Scientist: The target is a response regulatory domain-containing protein from Pseudoalteromonadaceae: MANIVYLDDEKCLTDIFELVFEDSAHTIITFNHENDAIKHCQQSPPDIFFVDYRLESMLGDAVAHQLPHGIAVVLVTGDLKIESDFIFSHIINKPFKLDELVNVVEKLGANKHEN

The starting binder is a nanobody, numbered sequentially along its chain: QVQLQESGGGLVQAGGSLRLSCTASGRTSSLLAMGWFRQAPGKEREFVATVISLIGYIDYADSVKGRFTISRDNAKNTVYLQMNSLKPEDTAVYYCAATDEVFEIRSGNYDYWGQGTQVTVSS

Where do they meet?

Colleague: At the target's helical residues C12, L13, D15, I16, L19, V20 and L98, and its loop residues E10, P95, F96 and K97. The nanobody uses L32 in CDR1, I52, I55 and Y57 in CDR2, and positions 100 to 105 in CDR3. Every structure here is predicted, and each outcome comes from scoring those models, not from measurement.

Scientist: The first round changes the binder's D to E at position 100. D100 forms a salt bridge with target K97.

Colleague: It ranks about level, so the baseline stays. E100 only grazes K97, which suggests the bridge is not essential.

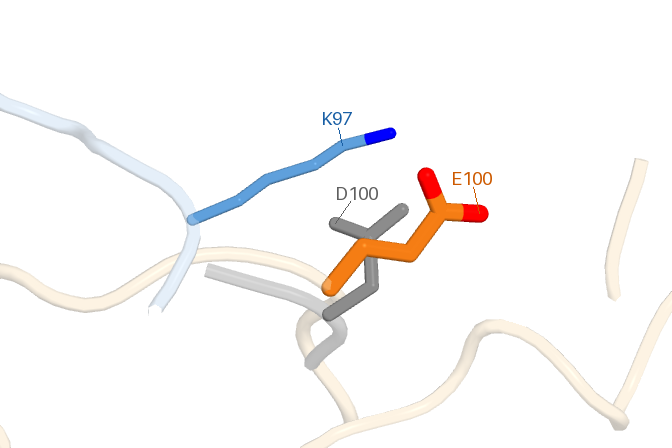
D to E at position 100 beside target K97, with the old side chain gray, the new one orange and target residues blue. Throughout, dashed lines are the polar contacts of just the one model drawn; only those that persist from model to model count as bonds in the text.

Scientist: What about L to K at position 32, which rests on target L98?

Colleague: That ranks far worse, with no reliable pose. A charged side chain probably suits this hydrophobic neighbor poorly.

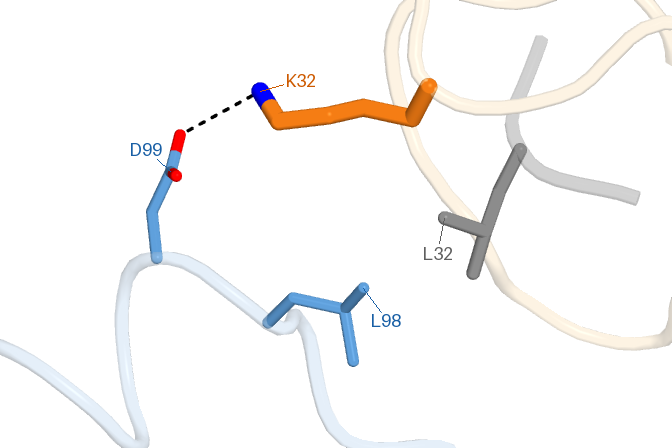
L to K at position 32, with target L98 and D99.

Scientist: Next come I to L at 55, D to W at 100 and E to N at 104. I55 covers target I16, L19 and V20, D100 pairs with K97, and E104 lies against the like-charged E10.

Colleague: The trio scores far below the baseline. Its placement is uncertain, and no single edit can be blamed.

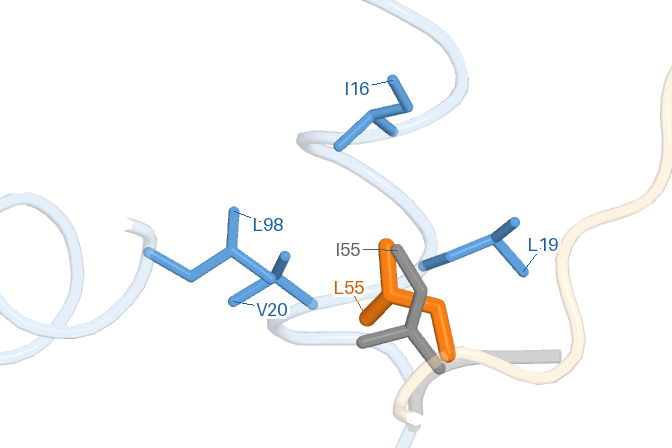
I to L at position 55, overlaid on the earlier pose, with target I16, L19 and V20.

Scientist: And L to M at position 32, against target L98?

Colleague: The score is essentially unchanged, and the baseline stays. M32 keeps that contact, so staying nonpolar at a similar size seems sufficient.

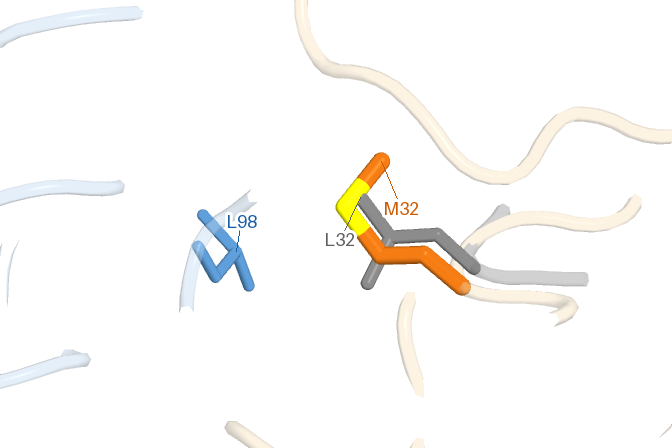
L to M at position 32, with target L98.

Scientist: Now I to V at position 105, which touches target I16.

Colleague: That is predicted to strengthen binding and becomes the baseline. V105 sits against target C12 instead, and binder E104 also reaches C12. Losing a methyl group may let the loop settle there.

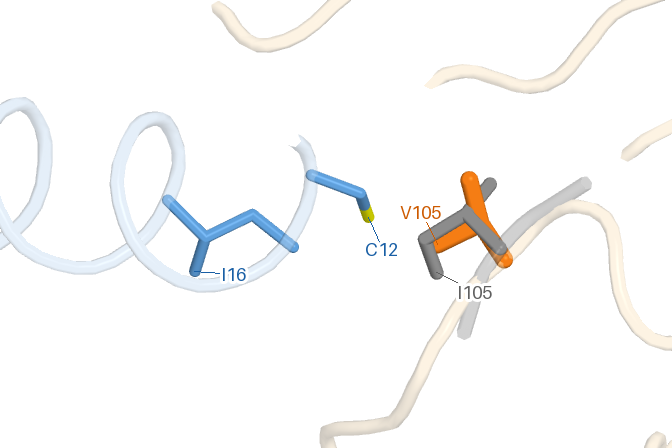
I to V at position 105, with target C12 and I16.

Scientist: Take I to V at 52, D to K at 100 and F to G at 103. I52 meets target I16, D100 bridges to K97, and F103 skims C12, L13, I16 and P95.

Colleague: Together they rank worse. V52 and G103 hardly reach the target, K100 has no lasting contact, and binder Y57 loses target I16 and L19. Thinner packing or a positive charge near K97 could contribute.

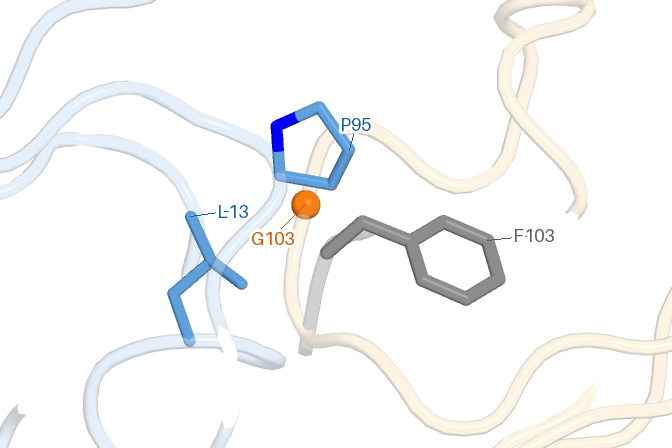
F to G at position 103, with target L13 and P95.

Scientist: What of F to L at 103, N to D at 109 and D to Q at 111? Of these CDR3 residues, only F103 keeps any contact with the target, and it is light.

Colleague: This design is predicted to bind far better, and all three edits enter the baseline. L103 brushes the same residues, while D109 and Q111 make no sustained contact. The contacts don't explain the gain, and no edit can take sole credit.

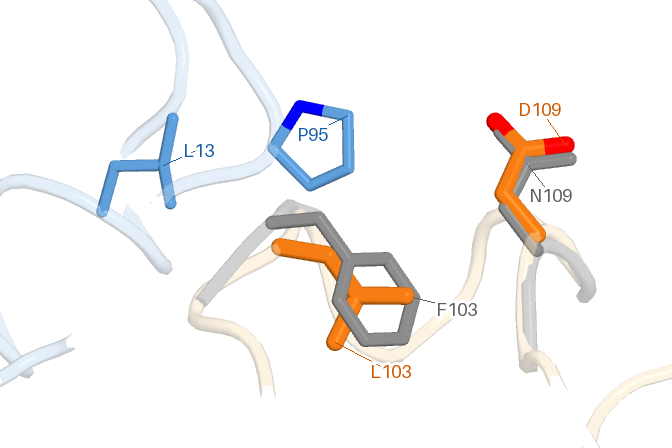
F to L at position 103 and N to D at 109, with target L13 and P95.

Scientist: Then V to Y at position 102. V102 nestles against target I16, F96 and L98, with a backbone hydrogen bond to F96.

Colleague: It is far inferior by the score. Y102 adds hydrogen bonds to target Y6 and the L13 backbone, but the pose shifts: binder I52 loses target I16, and I55 leaves L19 and V20. The ring probably needs too much room.

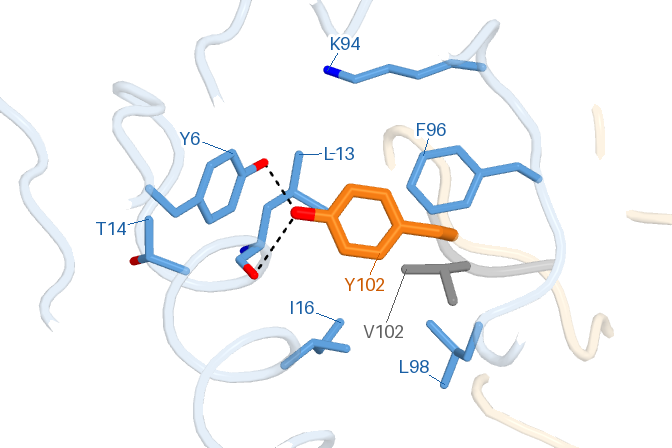
V to Y at position 102, with target Y6, L13, I16, F96 and L98.

Scientist: Suppose we reverse the earlier edit, with V to I at position 105, which now contacts target C12.

Colleague: That ranks far worse. I105 scarcely reaches C12, and binder I55 slips from target L19 and V20 toward C12 and D15. A small change in CDR3 apparently unsettles CDR2.

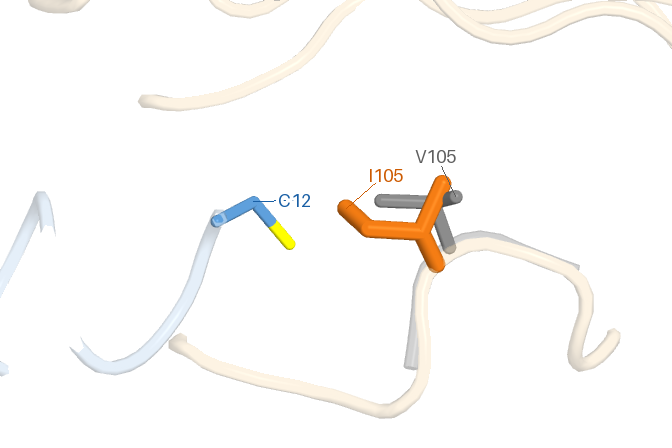
V to I at position 105 beside target C12, with the old binder overlaid on the new pose.

Scientist: And V to L at position 105, at that same C12 contact?

Colleague: It roughly ties, so V105 stays. L105 touches target C12 and I16, while binder Y57 loses C12. Leucine and isoleucine are isomers, so shape probably matters more than size alone.

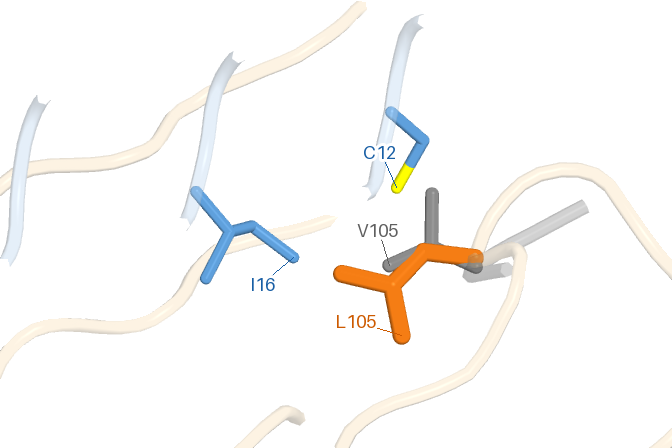
V to L at position 105, with target C12 and I16.

Scientist: Consider I to M at 52, E to L at 101 and E to K at 104. I52 touches target I16, E101 lies along P95, F96 and K97, and E104 meets C12 near E10.

Colleague: They are predicted to weaken binding greatly. M52 and L101 keep their partners, and K104 forms a salt bridge with target E10, though near the positive K94. The pose shifts and binder Y57 loses target I16 and L19, which may outweigh the bridge.

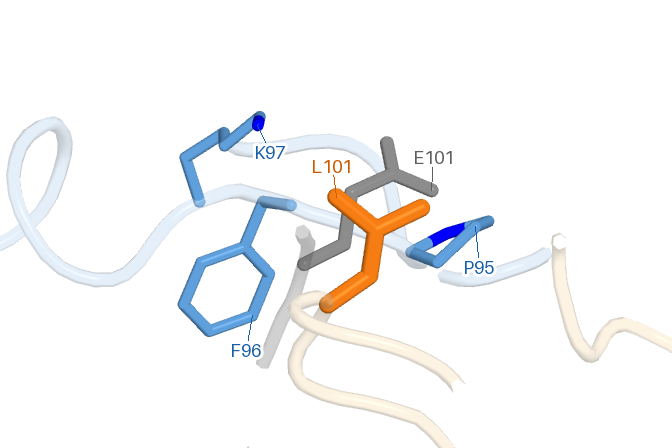
E to L at position 101, with target P95, F96 and K97.

Scientist: Next, I to Y at 52, I to L at 55 and E to K at 104. Both isoleucines touch target I16, and E104 borders C12 and E10.

Colleague: That scores far below the baseline, without a dependable pose. Tyrosine might crowd the helix, but the effects can't be separated.

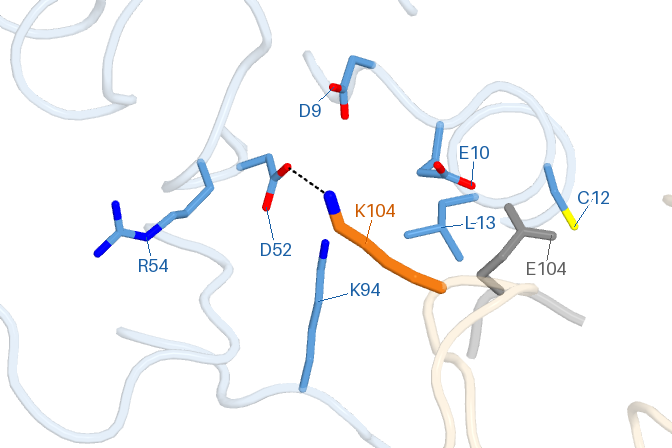
E to K at position 104, with target D9, E10, C12 and K94.

Scientist: At those same contacts, how about I to L at 52, I to M at 55 and E to A at 104?

Colleague: The set ranks far worse, and no convincing complex emerges. Keeping CDR2 hydrophobic isn't enough in this combination, though losing E104 could also matter.

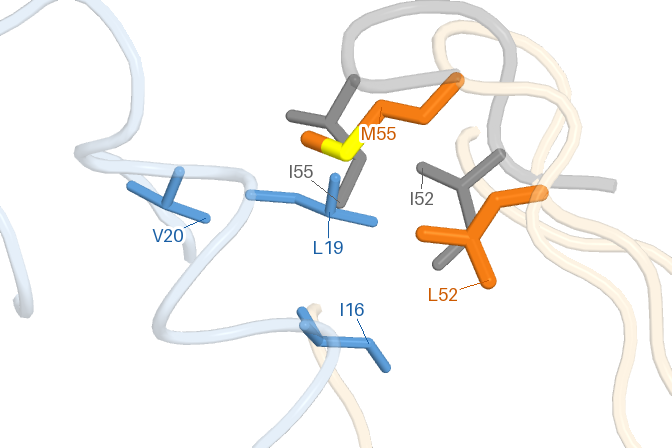
I to M at position 55 and I to L at 52, with target I16, L19 and V20.

Scientist: Now L to V at 54, Y to M at 57 and D to Y at 100. L54 grazes target L98, Y57 spans C12, I16 and L19, and D100 pairs with K97.

Colleague: The variant is predicted to bind far worse, with its position unresolved. Losing Y57's broad ring is one possible cause.

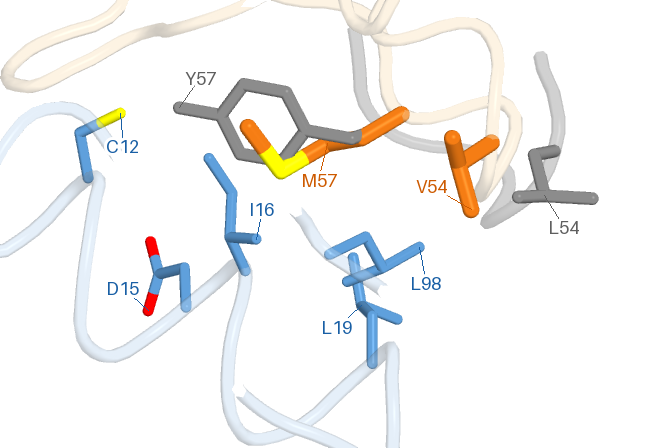
Y to M at position 57 and L to V at 54, overlaid on the earlier pose, with target C12, I16, L19 and L98.

Scientist: What about I to F at 52, L to R at 54 and I to T at 55? The isoleucines share target I16, and L54 is just within reach of L98.

Colleague: By the score it is far inferior, and the pose is unreliable. Added bulk, charge and polarity may all sit badly on this nonpolar surface.

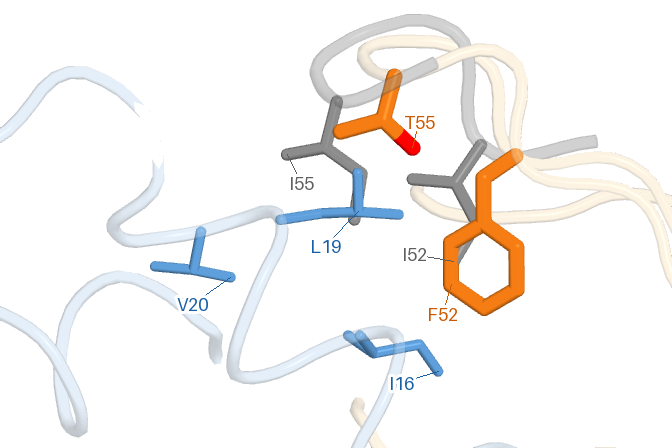
I to T at position 55 and I to F at 52, with target I16, L19 and V20.

Scientist: Take E to Q at position 101, which runs along target P95, F96 and K97.

Colleague: It ranks far worse. Q101 keeps P95 and F96 but loses K97, and binder I55 leaves target L19 and V20. Since the side chains are similar in shape, the negative charge near K97 probably matters.

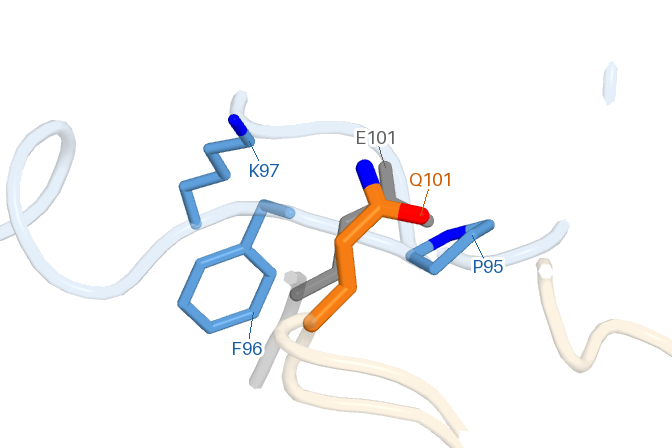
E to Q at position 101, with target P95, F96 and K97.

Scientist: Then Y to L at 57, E to T at 101 and E to W at 104. Y57 covers target C12, I16 and L19, E101 follows P95 to K97, and E104 touches C12.

Colleague: They score far below the baseline and yield no trustworthy pose. Removing E101's charge could contribute, as the previous round suggests.

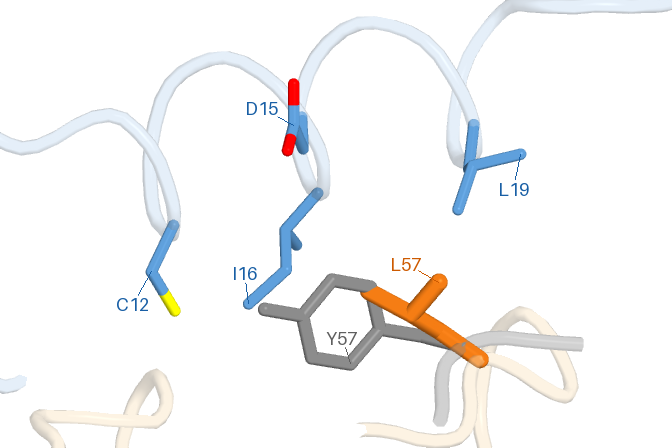
Y to L at position 57, overlaid on the earlier pose, with target C12, D15, I16 and L19.

Scientist: How about L to Y at 32, D to Y at 100 and L to F at 103? L32 now only brushes target L98, D100 bridges to K97, and L103 skims C12, L13, I16 and P95.

Colleague: The combination is predicted to weaken binding sharply, and its placement is doubtful. The added rings may crowd the interface, but none is isolated.

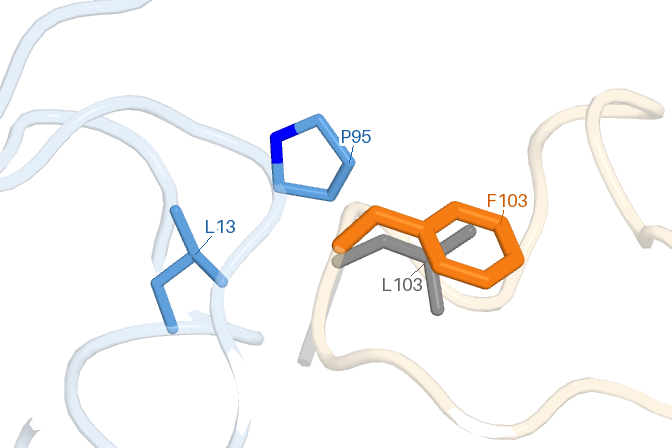
L to F at position 103, with target L13 and P95.

Scientist: And L to W at position 103, with those same light contacts?

Colleague: That ranks far worse. W103 lies against target K94 and P95, while binder V102 loses target I16, and Y57 and E104 lose C12. The large ring seems to ease the binder away from the helix.

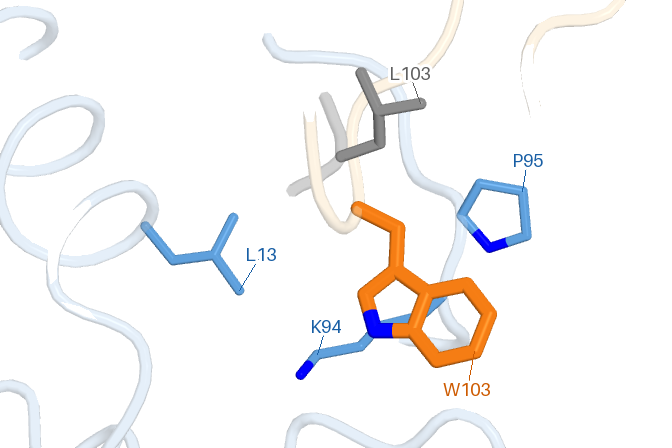
L to W at position 103, with target L13, K94 and P95.

Scientist: Which design is best overall?

Colleague: The one carrying I to V at 105, F to L at 103, N to D at 109 and D to Q at 111. It ranks far better than the start, with a moderately confident predicted interface: QVQLQESGGGLVQAGGSLRLSCTASGRTSSLLAMGWFRQAPGKEREFVATVISLIGYIDYADSVKGRFTISRDNAKNTVYLQMNSLKPEDTAVYYCAATDEVLEVRSGDYQYWGQGTQVTVSS

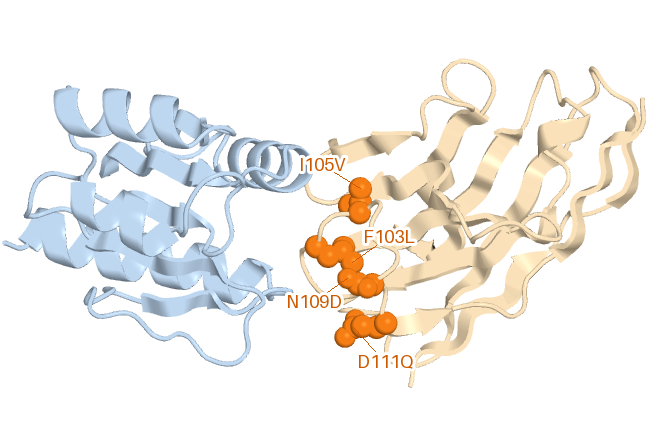
The final complex, with the target pale blue, the binder pale orange and the changed side chains as orange spheres.

Scientist: So what does this target want from a binder?

Colleague: The predictions favor hydrophobic cover of its C12, I16, L19 and V20 by binder I52, I55 and Y57, though those positions change only in groups. In CDR3 they favor a compact V102, hydrogen-bonded through its backbone to target F96, a negative E101 beside target K97, and valine or leucine at 105 against target C12. They also favor L103, D109 and Q111 as a set. Binder position 100 tolerates either acid, and 32 tolerates leucine or methionine.

They disfavor lysine at 32, glutamine at 101, tyrosine at 102, tryptophan at 103 and isoleucine at 105. Even new hydrogen bonds or a salt bridge bring no predicted benefit here when CDR2 loses part of its hold on the helix.